Changing a minibinder against a bacterial DUF1820 protein

A tyrosine stands in a loop of our target, a bacterial DUF1820 domain-containing protein, offering a broad ring and a hydroxyl that can hydrogen-bond. Near it lie a proline and a methionine, both largely nonpolar.

The target sequence: MSLKKTYKVIFYNNEDIYEIYASHVYPSELYGFIEVEQLLFGEKSQLLVDPSEERLKNEFTGVKRTYIPMNAIVRIDEVEQEGTPKISGSRSSVASFPSGGRPDKS

The starting binder, 67 residues long: HARRRYGYSRAQQYRIARRMFQLARLHGLAGTPEFERARELFERAEANGEDADEVIEILQRAIRRAR

A model of the two together, with the target as the first chain:
């Protein structure tokens, strides 16, 4: 019996775009919110450490569920397998993209 | 009616309702009696410019009970 579904949830959080994977996505009792539970982070991190995934794992450490406003949701997909969670913070730097890629960053 | 209260506008409520129907389908509830009742109520609410609070509540409960 196929029991495990994987959802990709893409949403805005403070001008960043978050992509997270979870096995449980439900409307909240809090009107206008979605609850996301059982976040999935790659078990394959022992081969490579993805900095974006590592940042997300740290941010969600200890989080059993998170509440996302429905109007912040870009999309929700049921997917065959989990991908790499990430934050596209560079998207929030669109204004700096044409200025030469921030030569003095780090 | 364009005036907003400190909540969701009518248009925002209808968008939330549509997201709730999407979530219900993701949870396999399409065609169930509660789903179809919610759909009928939503069609009436849109036709009459009424709020979708009951529709959202029905779907919310149905999805959470199915988890």
């Amino acid at each position: 019996m196929s029991l495990k579904k994987t959802y990709k949830v893409i949403f805005y959080n403070n001008e960043d775009i978050y992509e997270i994977y979870a096995s449980h996505v439900y409307p909240s009792e809090l009107y206008g919110f979605i609850e996301v539970e059982q976040l999935l982070f790659g078990e394959k991190s022992q081969l490579l450490v993805d900095p974006s995934e590592e940042r997300l794992k740290n941010e969600f450490t200890g989080v059993k569920r998170t509440y996302i406003p429905m109007n912040a949701i870009v999309r929700i997909d049921e997917v065959e397998q989990e991908g790499t969670p990430k934050i596209s913070g560079s998207r929030s730097s669109v204004a700096s993209f044409p200025s030469g890629g921030r030569p003095d960053k780090s | 009616h364009a005036r907003r209260r400190y909540g969701y506008s009518r248009a925002q409520q209808y968008r939330i309702a549509r997201r709730m129907f999407q979530l219900a389908r993701l949870h396999g509830l399409a065609g169930t009696p509660e789903f179809e009742r919610a759909r009928e109520l939503f069609e009436r609410a849109e036709a009459n410019g009424e709020d979708a609070d009951e529709v959202i509540e029905i779907l919310q409960r149905a999805i959470r009970r199915a988890r």

All structures and binding effects were computed, not measured, and could be mistaken. The binder began by meeting that tyrosine, Tyr31, with a short strand and its first and third helices, which also covered the target's Pro27 and Met70. Each variant was compared with its parent, the best design up to then.

Swapping in Y8N was predicted to leave a much weaker binder. The binder's Tyr8, on its second strand, had rested against the target's Tyr31, and with asparagine no reliable pose emerged. A small amide probably could not replace that broad surface.

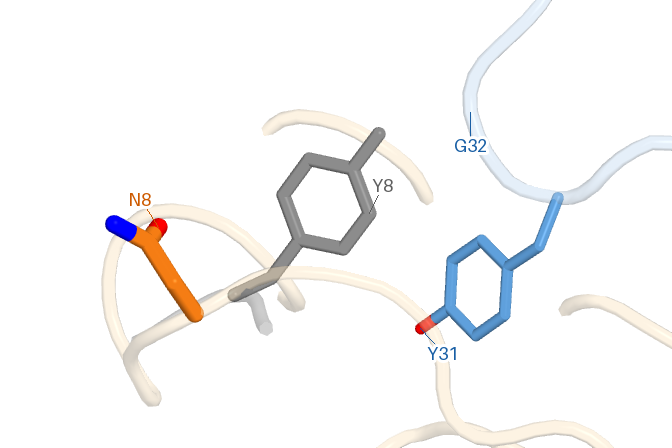
Y8N laid onto the parent's pose near target Tyr31 and Gly32, with the old side chain gray, the new one orange and target residues blue. Only one of the repeated predictions is pictured each time, with dashes for its possible hydrogen bonds; only those that persist from model to model count as bonds in the text.

With Y8F, predicted binding was compromised, and the placement was uncertain. Phenylalanine kept the ring that had met the target's Tyr31, which suggests the hydroxyl mattered too, though the starting contacts did not show how.

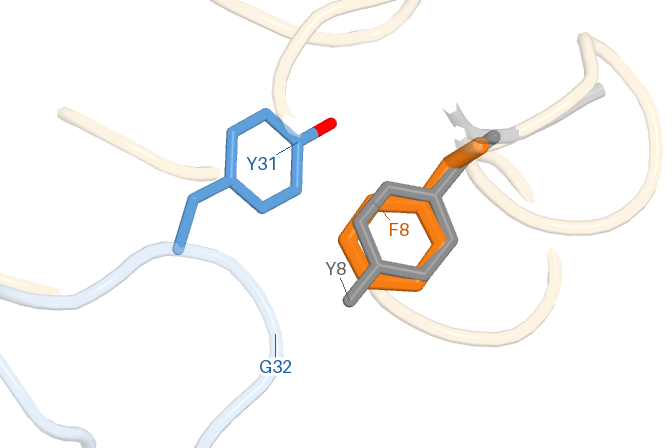
Y8F laid onto the parent's pose, beside target Tyr31 and Gly32.

L23D yielded a binder expected to grip far less firmly. Leu23, in the binder's first helix, had nestled against the target's Pro27 and Ile34. Aspartate gave no dependable complex, plausibly because burying a charge among nonpolar groups is costly.

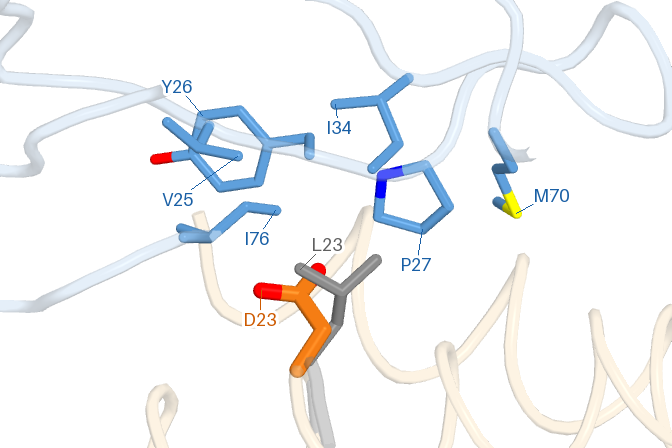
L23D laid onto the parent's pose, near target Pro27, Ile34 and Met70.

Q13F seemed, in the prediction, to disfavor complex formation. Gln13 of the first helix had only grazed the target's Tyr31, and phenylalanine left the docking in doubt. So faint a contact does little to explain the loss.

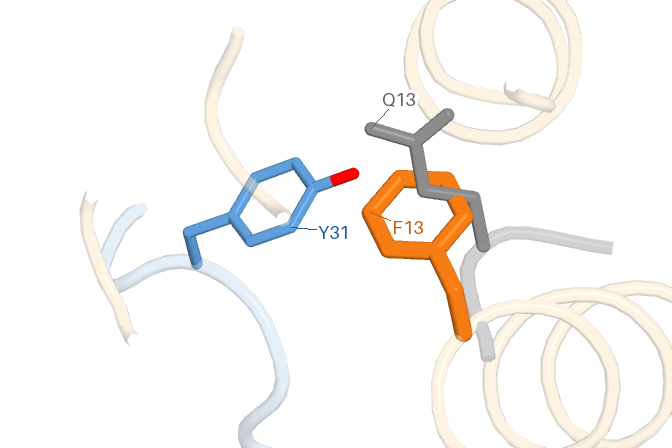
Q13F beside target Tyr31.

Introducing Q60R left a much weaker predicted binder, with no settled pose. Gln60, on the third helix, had touched the target's Pro27 and hydrogen-bonded to the backbone of Ser28. The longer, charged arginine may have been unable to reproduce that fit.

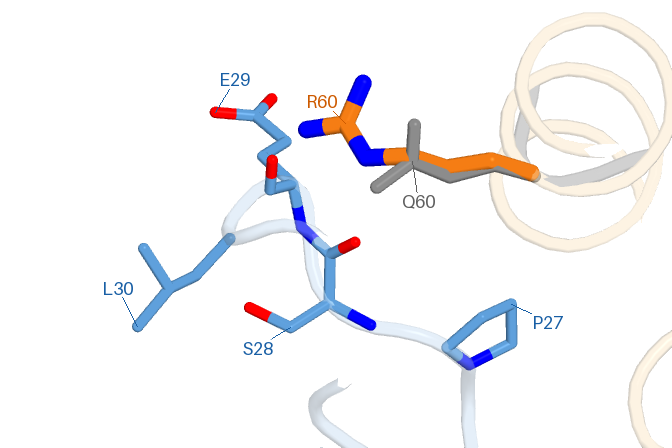
Q60R laid onto the parent's pose, near target Pro27, Ser28 and Glu29.

Once L26N was made, computed binding was badly compromised. The binder's Leu26, late in the first helix, had leaned on the target's Tyr7. Asparagine, more polar and less at home in a helix, presumably suited that ring poorly, and no clear arrangement was found.

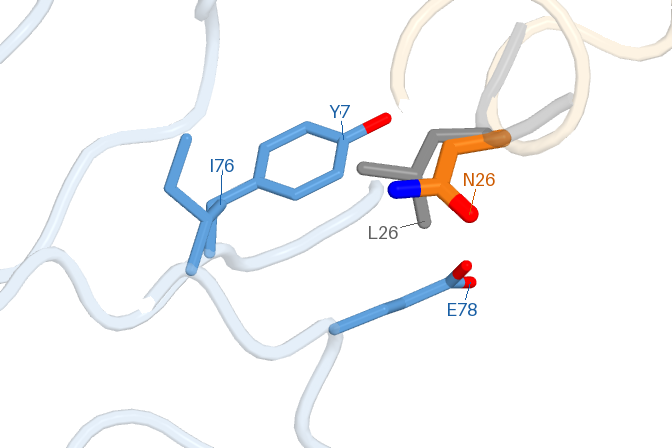
L26N laid onto the parent's pose, near target Tyr7, Ile76 and Glu78.

R19L gave a binder predicted to hold on less firmly. Arg19, midway along the first helix, had lain against the target's Met70 and Ile73. Leucine might have suited such neighbors chemically, yet it could not be placed with confidence, and the contacts offered no reason.

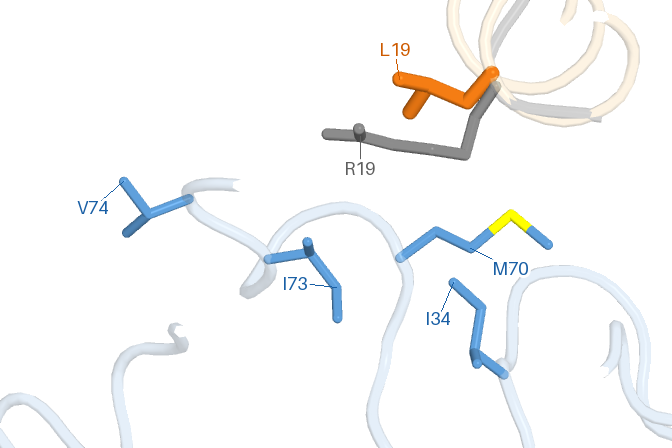
R19L laid onto the parent's pose, near target Met70 and Ile73.

R67T appeared to disfavor the modelled complex strongly. Arg67, the binder's terminal residue, had lain along the target's Tyr26, and threonine produced no trustworthy pose. Arginine's long chain and flat, charged tip suit an aromatic ring, which threonine was perhaps too short to reach.

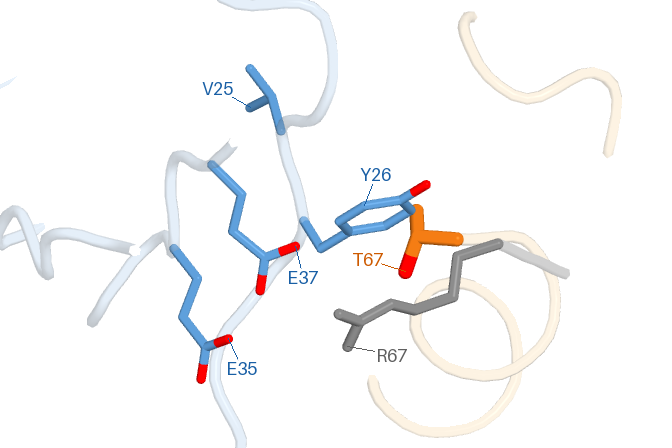
R67T laid onto the parent's pose, near target Tyr26, Glu35 and Glu37.

Swapping in R15N left a stronger binder, by prediction. Arg15 in the first helix had found no lasting partner, whereas Asn15 hydrogen-bonded to the target's Asn71. Amides can both donate and accept hydrogen bonds, so this pairing probably helped. The variant became the parent.

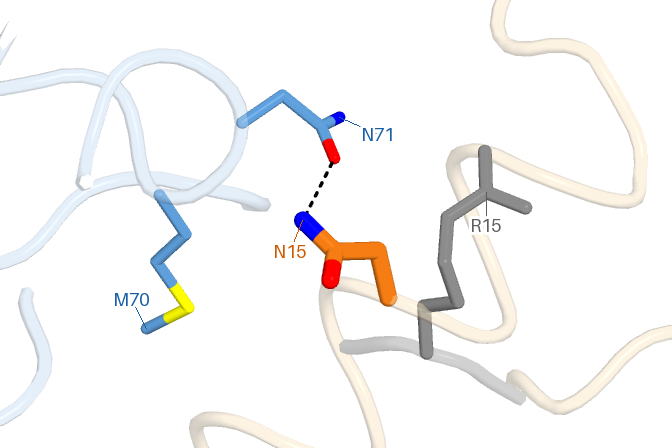
R15N beside target Met70 and Asn71.

With R19V added, predicted binding improved greatly. In this parent, Arg19 had touched the target's Met70 and Ile73 and hydrogen-bonded to the backbone of Ile73 and Val74. Valine kept only Met70. Elsewhere, the binder's Gln22 and Leu26 reached the target's Ile76, and its Arg5 met Tyr31, while its Asp53 lost a hydrogen bond to that tyrosine.

A compact side chain may have let the helix settle closer. The bulkier leucine had not helped, although it was tried before Asn15 was present. The parent now carried R15N and R19V.

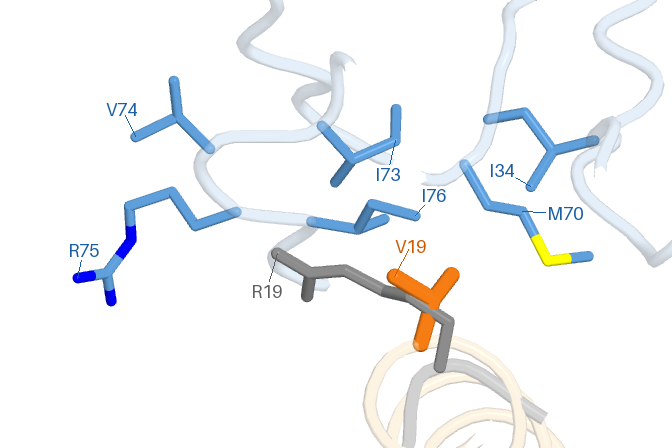
R19V near target Met70, Ile73, Val74 and Ile76.

R64M yielded a binder expected to grip about as firmly as the parent. On the third helix, Arg64's salt bridge to the target's Glu29 gave way to methionine resting on Pro27. The binder's Tyr8 gained a hydrogen bond to the backbone of target Tyr31, while its Arg5 and Tyr6 left that residue. These exchanges perhaps cancelled, and the parent stayed.

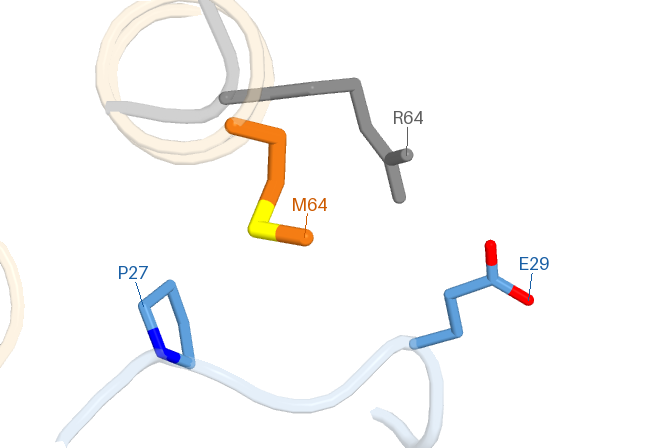
R64M beside target Pro27 and Glu29.

M20E seemed to leave predicted complex formation essentially unaffected. Glutamate in the first helix touched the target's Pro27 and Met70, as methionine had, presumably through its nonpolar stem. The binder's Tyr8 gained a hydrogen bond to the target's Tyr31 backbone, and its Gln60 lost the one to Ser28. The change was not kept.

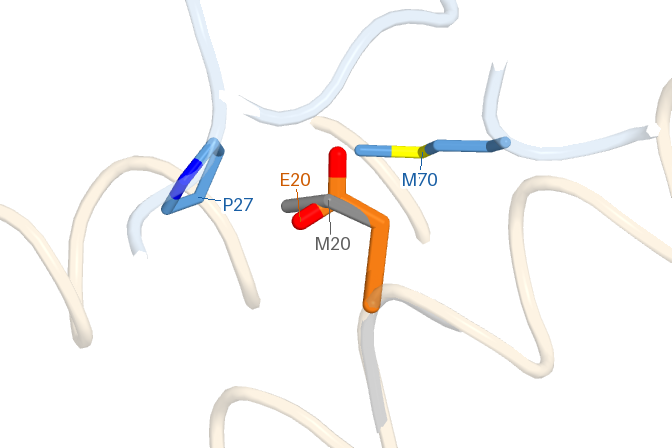
M20E beside target Pro27 and Met70.

Putting in Q60P left a far weaker binder in the calculation. Proline touched the target's Pro27 but gave up Gln60's hydrogen bond to the Ser28 backbone. The binder's Arg5 also left target Tyr31, though its Tyr8 gained a bond to that residue's backbone. Since M20E had lost the Ser28 bond harmlessly, proline's tendency to distort a helix was the likelier culprit.

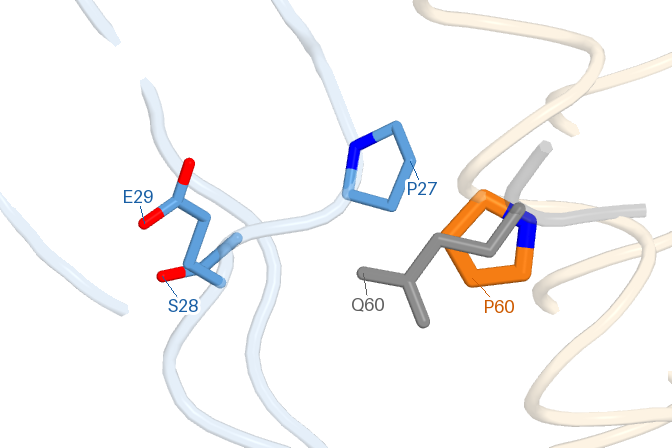
Q60P near target Pro27, Ser28 and Glu29.

With L23H, modelled binding was severely compromised. The parent's Leu23 had sat on the target's Pro27, and histidine gave no convincing complex. Its rigid, polar ring probably matched that surface poorly.

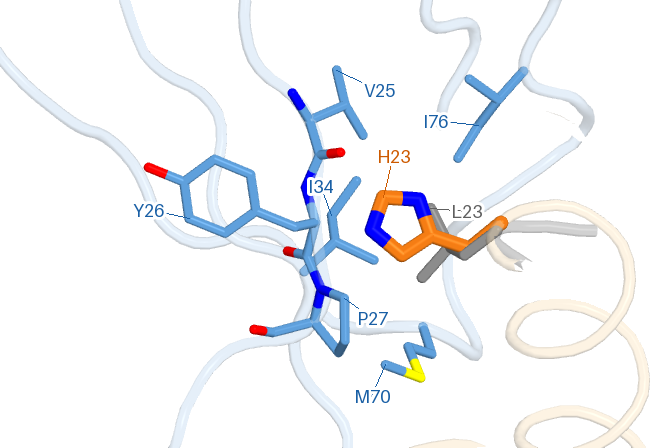
L23H laid onto the parent's pose, near target Pro27, Ile34 and Met70.

I16A produced a binder with a much looser predicted grip. Ile16 of the first helix had spanned the target's Tyr31, Gly32 and Met70. With alanine the pose became unreliable, perhaps because a lone methyl group could not fill that space.

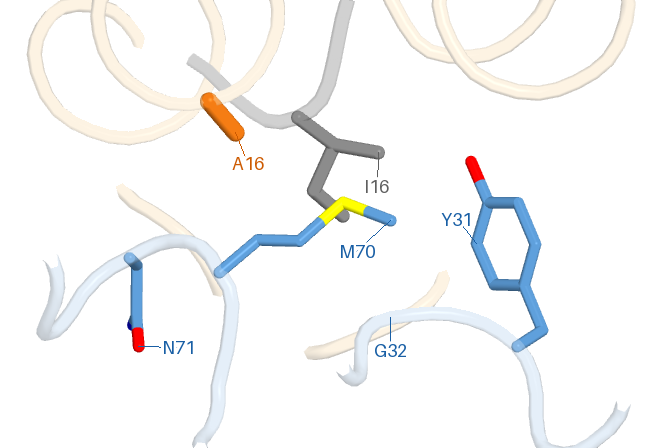
I16A near target Tyr31, Gly32 and Met70.

L23S was predicted to work strongly against complex formation. Serine removed most of the surface the binder's Leu23 had offered the target's Pro27, and no firm placement emerged. Together with aspartate and histidine, it suggested that this position needed nonpolar bulk.

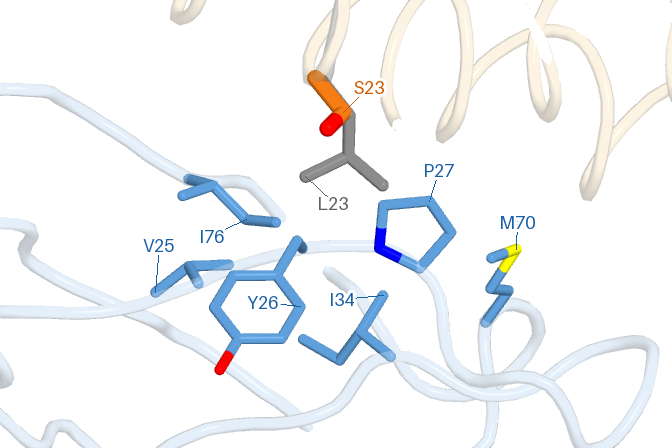
L23S laid onto the parent's pose, near target Pro27, Ile34 and Met70.

Swapping in I16L left a much weaker predicted binder. Leucine still touched the target's Tyr31, Gly32 and Met70, but the binder's Arg5 lost Tyr31, and the backbone of its Gln12 lost a hydrogen bond to target Asn71. Leucine branches farther from the backbone than isoleucine does, so shape apparently mattered as well as size.

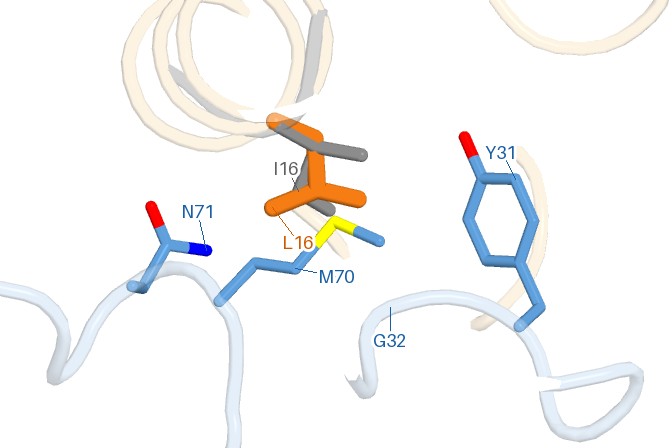
I16L with the parent laid onto the new pose, near target Tyr31, Gly32, Met70 and Asn71.

The best design overall carried R15N and R19V. It was predicted to bind far better than the start, with a confidently modelled interface.

Its sequence: HARRRYGYSRAQQYNIARVMFQLARLHGLAGTPEFERARELFERAEANGEDADEVIEILQRAIRRAR

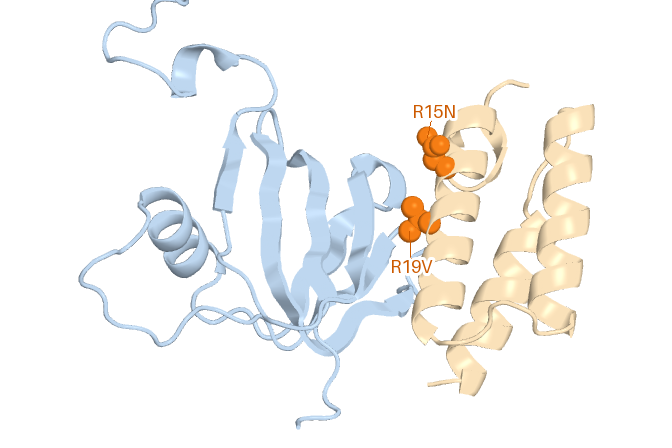
The whole final complex, with the target pale blue, the binder pale orange and the side chains changed by R15N and R19V as orange spheres.

So what did this target want? The predictions favored a closely fitted nonpolar face on the binder's first helix: Ile16 across the target's Tyr31, Gly32 and Met70, a compact Val19 on Met70, Leu23 on Pro27, and Leu26 against Tyr7 and Ile76. Around that face, they favored the binder's Tyr8 on the target's Tyr31, Asn15 paired with Asn71, Gln60 at the Ser28 backbone, and the long Arg67 along Tyr26.

Binder positions 20 and 64 each tolerated a change in charge. The predictions argued against polar replacements at 23 or 26, shrinking or reshaping Ile16, phenylalanine at 8 or 13, short side chains at 8 or 67, and arginine or proline at 60. Even close chemical relatives fared worse at 8 and 16, so the computed interface appeared to favor exact fit as well as suitable chemistry.